User: The target is an S-protein homolog from Brassica: MEFRIRLTTTVTWCLLIASACVLTTTSAARFEVRNEITKHQGRNRSLTVTCWSTTNKLGNQNLKPGESRSWSFKPVYIKIPFLYTYFQCTFFTSFGSPNGQTATVFAGERKFSWQCDNPDEEECIWVVKREGLYLRKISRDHKGERLYEDELRLSWIGGTNYYPVK

The starting minibinder is: MLDDEDLDEDIKEALRKVLKMLEESYKKGEPIKVNVIFAKPEENENGEEEPVYLALASPEPLSPEQIKKTIEYLKKLLSQ

Co-folded model of the target and the binder:
Amino acid sequence: MEFRIRLTTTVTWCLLIASACVLTTTSAARFEVRNEITKHQGRNRSLTVTCWSTTNKLGNQNLKPGESRSWSFKPVYIKIPFLYTYFQCTFFTSFGSPNGQTATVFAGERKFSWQCDNPDEEECIWVVKREGLYLRKISRDHKGERLYEDELRLSWIGGTNYYPVK
Amino acid sequence: MLDDEDLDEDIKEALRKVLKMLEESYKKGEPIKVNVIFAKPEENENGEEEPVYLALASPEPLSPEQIKKTIEYLKKLLSQ
Repeated sequence: MEFRIRLTTTVTWCLLIASACVLTTTSAARFEVRNEITKHQGRNRSLTVTCWSTTNKLGNQNLKPGESRSWSFKPVYIKIPFLYTYFQCTFFTSFGSPNGQTATVFAGERKFSWQCDNPDEEECIWVVKREGLYLRKISRDHKGERLYEDELRLSWIGGTNYYPVK
Repeated sequence: MLDDEDLDEDIKEALRKVLKMLEESYKKGEPIKVNVIFAKPEENENGEEEPVYLALASPEPLSPEQIKKTIEYLKKLLSQ
């Protein structure tokens, strides 16, 4: 299957005749990072996240406990044999390496997108905790109520970069 | 009519750099693990950063045979 770069724009029109609304947006990949570091022995619970390496000082985001931030970008989807595309951020916490730790937060592989498993939202949700970086998966129980399952993807102590597999 | 595969010239130049790296590795006969990142600054309609981002990686080192196939594909993709 060949993947191509596409730009999609959605404009909202509400027509009284036929009652059709057409949404045209500039299509982008989105992800969210949340700081859910809980109290621990007075340790600093702040999070600094740096995505994209080109704009170092403008790319830093400082998140206090309970805060979150979303990012948008236009990934280039090119299918090249034996290669895949990915998007990375570096995370700085008082519980990890002082040089920061890097994780893939989005990849152009369908398998990676399906791992986000968020039926109510179109973006991957990453949650930072004391132990590491988690992917928040949202499901529904048999009553239709939301269940959150946070899956560890990068441990601050022993973790290495996680990226999509085969 | 435009082709769905029209690539930005900046992206083509990035892919030419990947091609050169692979060609050098193929001549040496050594496996290579690819990890390449290119980002082109852009903004959305709200003035917020929304860069065009190309990242290419291999999960494991590419064998000389895999490198050869990738080179052949890139040459076709980049041909005029």

Where do they meet?

Advisor: The binder's second strand pairs with the target backbone at K74, V76 and Y84. Its second helix lies against the target's largely hydrophobic loop around I80, P81 and F82. All structures and outcomes here are computed, so treat them as plausible but untested. Edits always refer to the binder, and each variant is compared with the parent, the best design so far.

User: If we introduce D4→N + V34→P + E42→M, should we expect an improvement?

Advisor: No, expect a decline. Position 42 loses its salt bridge to target K74, and the pose shifts. P34 still touches target L83, but proline may disrupt the first strand. Position 4 has no steady contact either way.

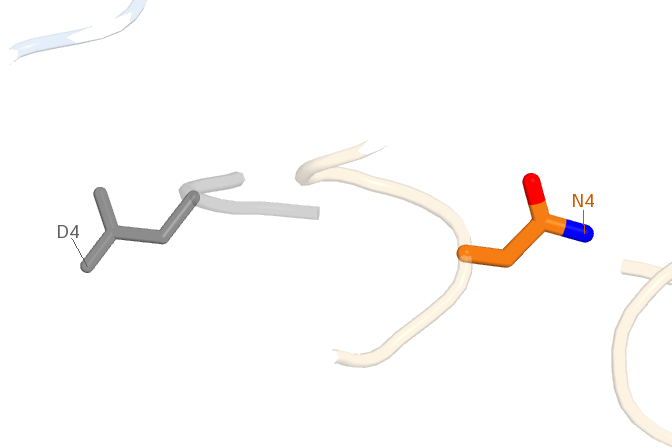
D4→N, with no target residue nearby; close-ups show old side chains gray, new ones orange and target residues blue. The close-ups each come from a single predicted structure, whose polar contacts are dashed; the text follows the consensus of the predictions, so the two can differ.

User: If V52→Q is the only difference, does binding stay the same?

Advisor: Yes, roughly, in the prediction. This second-strand residue trades packing on target K74 for target V76, apparently an even exchange.

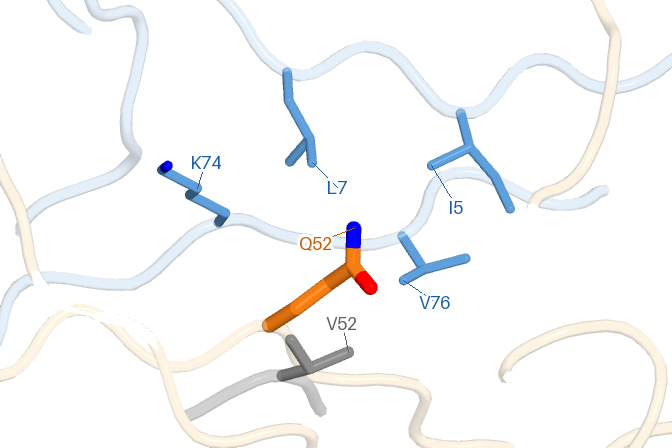
V52→Q near target K74 and V76.

User: Does the A55→S variant hold on more tightly?

Advisor: Seemingly yes, and it becomes the parent. Alanine, in the second strand, packs on target Y86. In a shifted pose, serine hydrogen-bonds to target T85 through its own backbone, bonds to target Y86's backbone and packs on target F87. A small polar side chain probably suits this spot beside exposed backbone.

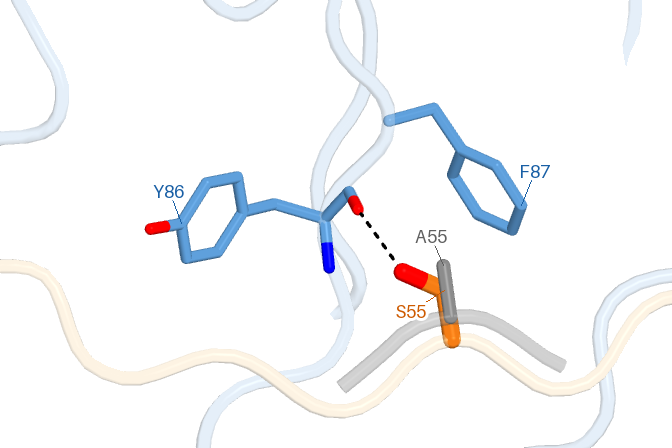
A55→S beside target Y86 and F87.

User: Is N35→S better, worse or the same?

Advisor: About the same, as modelled. In this parent, the first-strand asparagine only grazes target Q88, so little is lost when serine makes no steady contact.

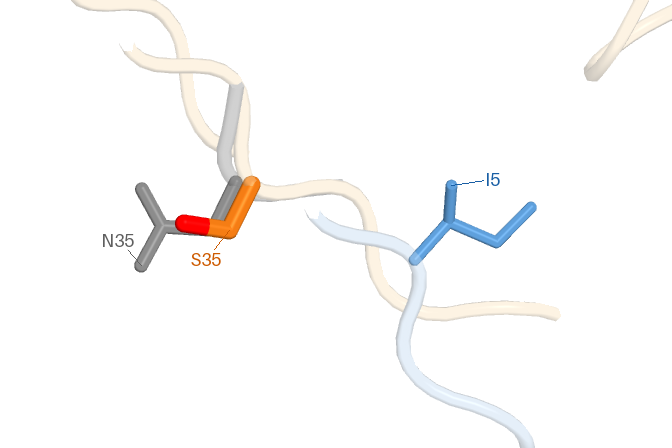
N35→S near target I5.

User: Should we expect D6→N + E50→T + Y53→T to help?

Advisor: No, expect a steep decline. In the second strand, Y53 packs on target W52, F73 and F87 and pairs with the target backbone, while E50 hydrogen-bonds to target S72. Both threonines merely brush the target, probably too short to replace that packing. Position 6 has no steady contact.

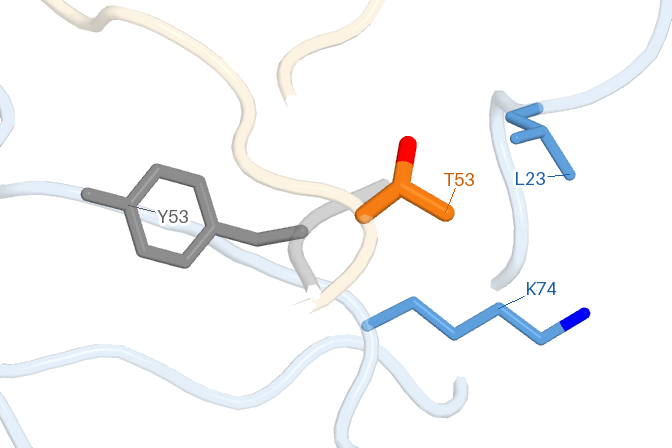
Y53→T near target L23 and K74.

User: With M1→L + L56→A + Y73→R, is binding unchanged?

Advisor: No, predicted binding falls sharply, and no reliable pose emerges. Strand residue L56 and helix residue Y73 both pack on target I80 in the parent, while M1 has no steady contact. Shrinking one and charging the other plausibly strips that loop of its hydrophobic cover.

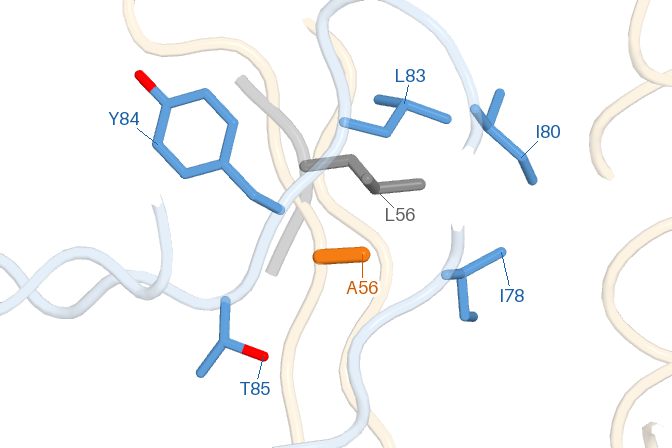
L56→A among target I80, L83 and Y84.

User: Does I37→M tighten the grip?

Advisor: Seemingly not; it stays similar. Either hydrophobic side chain reaches from the first strand to target W52, although the pose shifts.

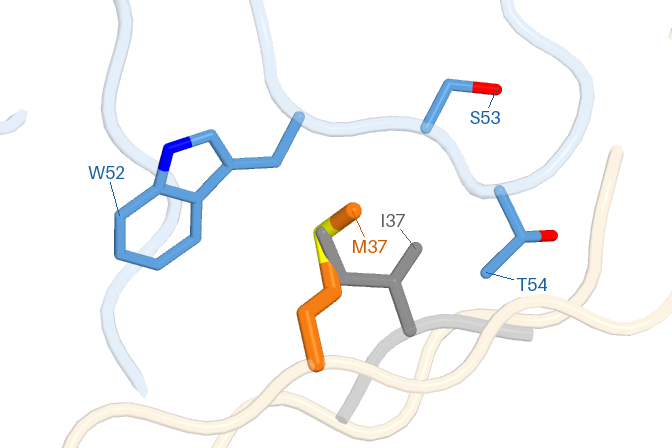
I37→M beside target W52, S53 and T54.

User: How does I37→M + E43→P + Y73→F compare?

Advisor: Better, by prediction, and it is the new parent. The pose shifts, and M37 packs on target N56 and L58. F73 lacks tyrosine's hydrogen bond to the target K79 backbone, but adds target I78 to its packing on I80 and P81. Binder D8 and D10 gain salt bridges to target K74. P43 has no steady contact. Since I37→M alone changes little, the gain presumably needs at least one of the other edits.

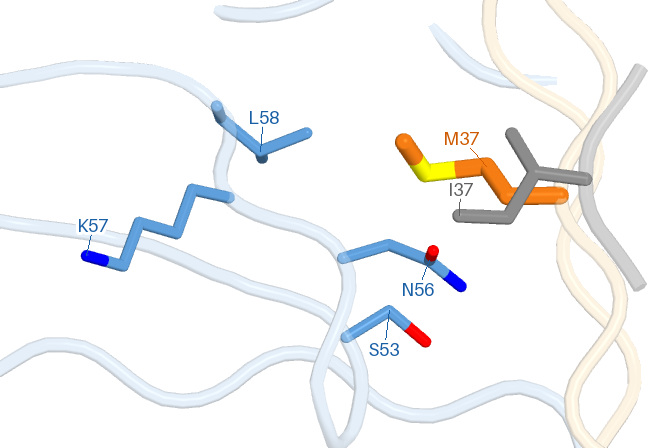
I37→M near target N56 and L58.

User: Would you expect V52→F + L56→F + L74→Q to improve things?

Advisor: No, expect a large decline, with no dependable pose. Two bulky rings may crowd the pairing strand, where V52 sits against target S72, F73 and K74. Glutamine also replaces a helix leucine that packs on target I80.

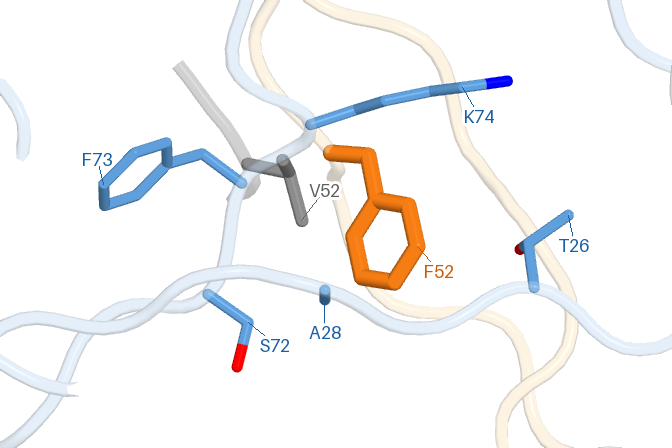
V52→F beside target S72, F73 and K74.

User: Does binding stay level with M37→Y + V52→Y + K69→V?

Advisor: No, it is predicted to drop sharply, and the binder cannot be placed with confidence. The parent's residues pack on target L58, F73 and F82 respectively. An aromatic ring at 52 may again be too large, but the edits cannot be separated.

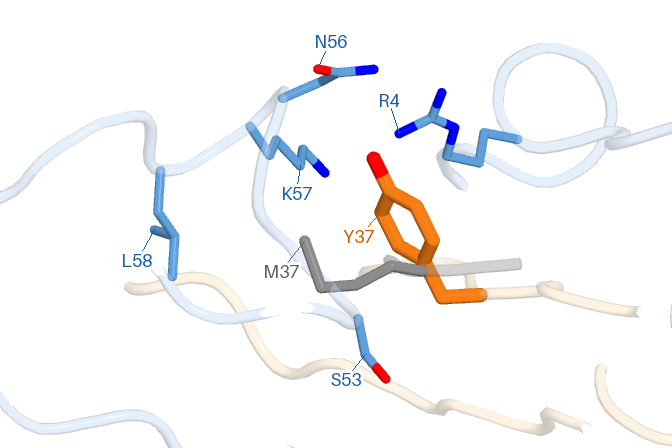
M37→Y near target N56 and L58.

User: Does M37→E + Q66→E + K69→E hold on more tightly?

Advisor: Seemingly not; its grip loosens greatly. E37 hydrogen-bonds to target S53 instead of packing on N56 and L58, and binder S55 loses its own bond to that serine. Both helix glutamates still touch target F82, though clustering negative charges beside this ring may be costly.

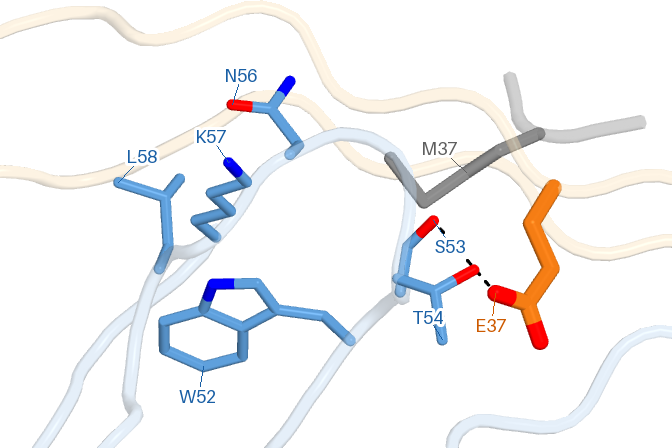
M37→E near target S53, N56 and L58.

User: Is M37→N + L62→Y + F73→N better, worse or the same?

Advisor: Far worse, as computed. N37 no longer reaches target L58, and N73 keeps only target I80. In the loop before the second helix, Y62 swaps packing on target F82 for a hydrogen bond to target P81's backbone. That bond apparently cannot repay so much lost hydrophobic contact.

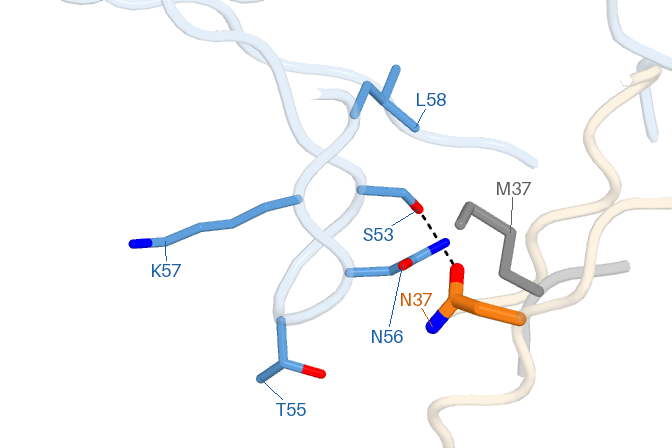
M37→N near target N56 and L58.

User: Should N46→K improve the binder?

Advisor: No, expect no meaningful change. This loop position has no steady target contact with either residue.

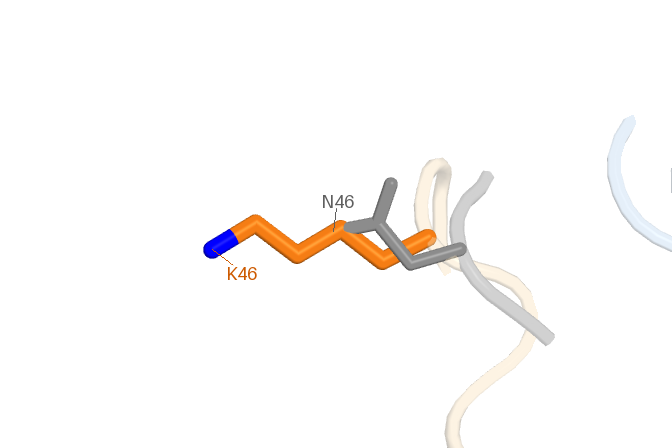
N46→K, with no target residue nearby.

User: If only S58→N + Q66→M + F73→L differ, does binding remain the same?

Advisor: No, modelled binding decreases greatly, leaving no trustworthy pose. Leucine may not span target I78, I80 and P81 as the ring does. However, S58, in the second strand, and Q66 both border target F82, so those edits could matter too.

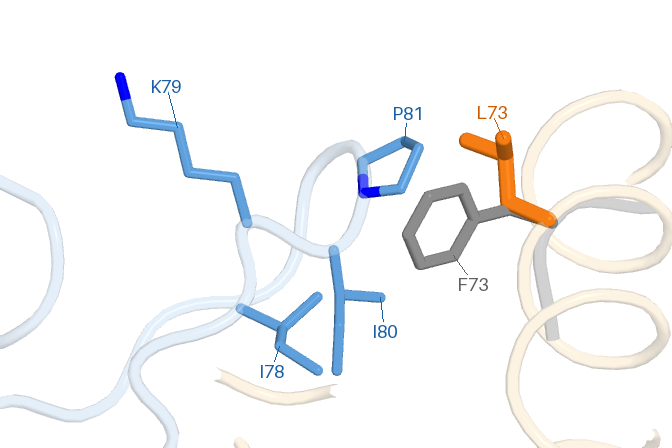
F73→L beside target I78, I80 and P81.

User: Does D8→E + S55→N + L56→K grip more firmly?

Advisor: Seemingly not; the predicted grip is far weaker and the pose unresolved. Asparagine may not fit where S55 meets target S53 and F87, and lysine puts charge near hydrophobic target V76 and L83. Glutamate keeps the charge that pairs loop residue D8 with target K74, making it a less obvious cause.

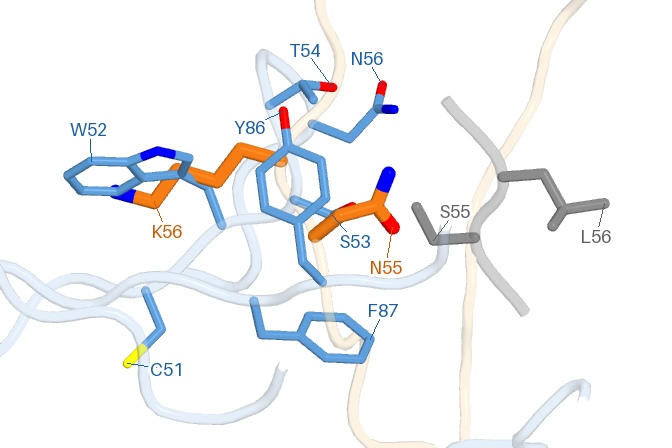
S55→N + L56→K near target S53, Y86 and F87.

User: Where does N35→Q + Q66→E + L74→E land?

Advisor: Far worse, in the prediction. In this parent, N35 hydrogen-bonds to target T54, T55 and N56; the longer glutamine bonds to target R6 instead as the pose shifts. E74 hardly reaches target I80, a poor partner for a charge, while E66 stays on target F82.

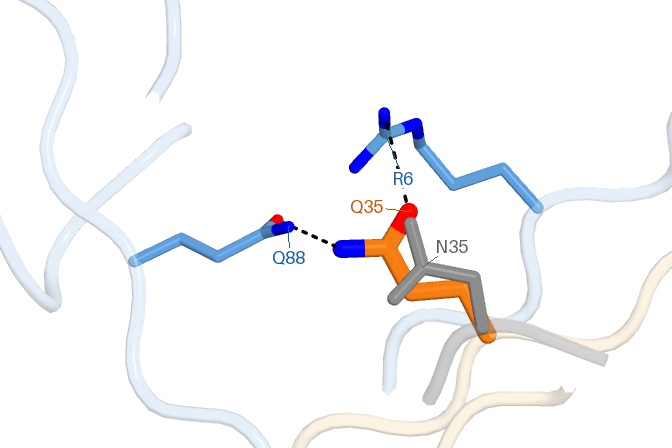
N35→Q near target R6 and Q88.

User: Should we expect a gain from K69→E alone?

Advisor: No, expect little change. Both residues pack on target F82, probably through their carbon stems. The earlier decline with M37→E + Q66→E + K69→E therefore seems to need at least one of the other edits.

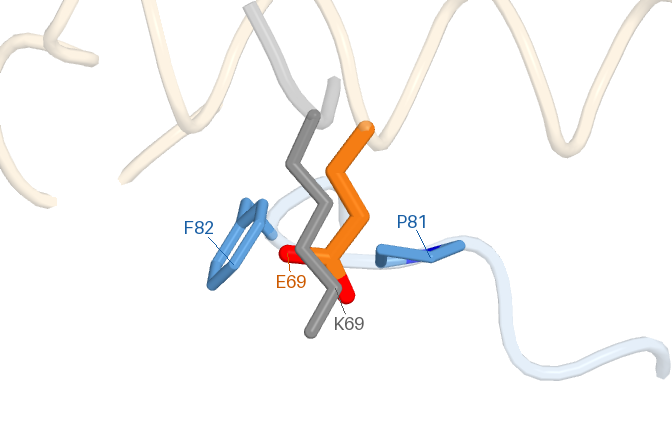
K69→E beside target P81 and F82.

User: With K33→L + N35→S + A57→S, does binding stay the same?

Advisor: No, it is predicted to increase, and these edits are kept. Loop position 33, previously without steady contact, packs on target T54. S35 keeps hydrogen bonds to target T55 and N56 and reaches the backbone of target S53 and T55. S57 preserves strand pairing with target Y84, and binder L56 settles onto target I80 and L83. N35→S alone changes little in an earlier parent with a different pose, so no single edit can take the credit.

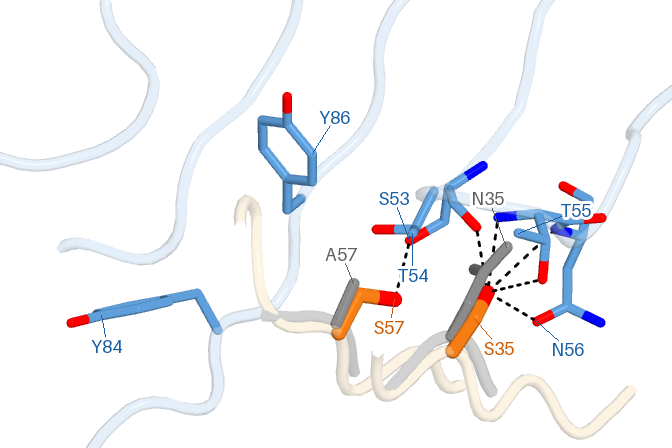
N35→S + A57→S near target T54, T55, N56 and Y84.

User: Which design is best overall?

Advisor: That last variant, predicted to be far better than the start, with a confidently modelled interface. It carries K33→L + N35→S + I37→M + E43→P + A55→S + A57→S + Y73→F.

Its sequence is: MLDDEDLDEDIKEALRKVLKMLEESYKKGEPILVSVMFAKPEPNENGEEEPVYLSLSSPEPLSPEQIKKTIEFLKKLLSQ

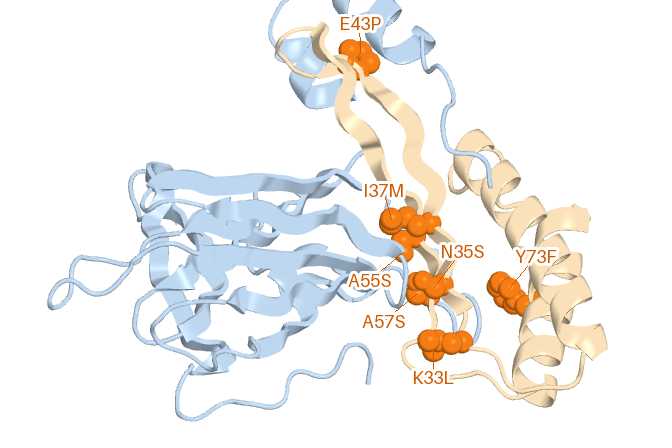
The final complex, with the target pale blue, the binder pale orange and side chains that differ from the start as orange spheres.

User: What does this target want from a binder?

Advisor: The predictions favor a strand that pairs with the target backbone, through binder 53 at target S72 and K74 and binder 57 at target Y84. Along it, they favor an aromatic at 53 against target F73 and a small polar serine at 55, the only edit that helps when tested alone.

They also favor hydrophobic cover for target I78 through L83, from binder L56, L62, F73 and L74. On the other flank, binder L33, S35 and M37 meet target T54 through L58 with packing and hydrogen bonds, while acidic binder residues 8 and 10 pair with target K74. Binder 46 and 69 tolerate the charge changes tried.

They argue against aromatics at binder 52, threonine at 53, replacing L56, polar or charged residues at 37 and 74, and non-aromatic residues at 73. Those warnings come from combined edits, so each is an inference.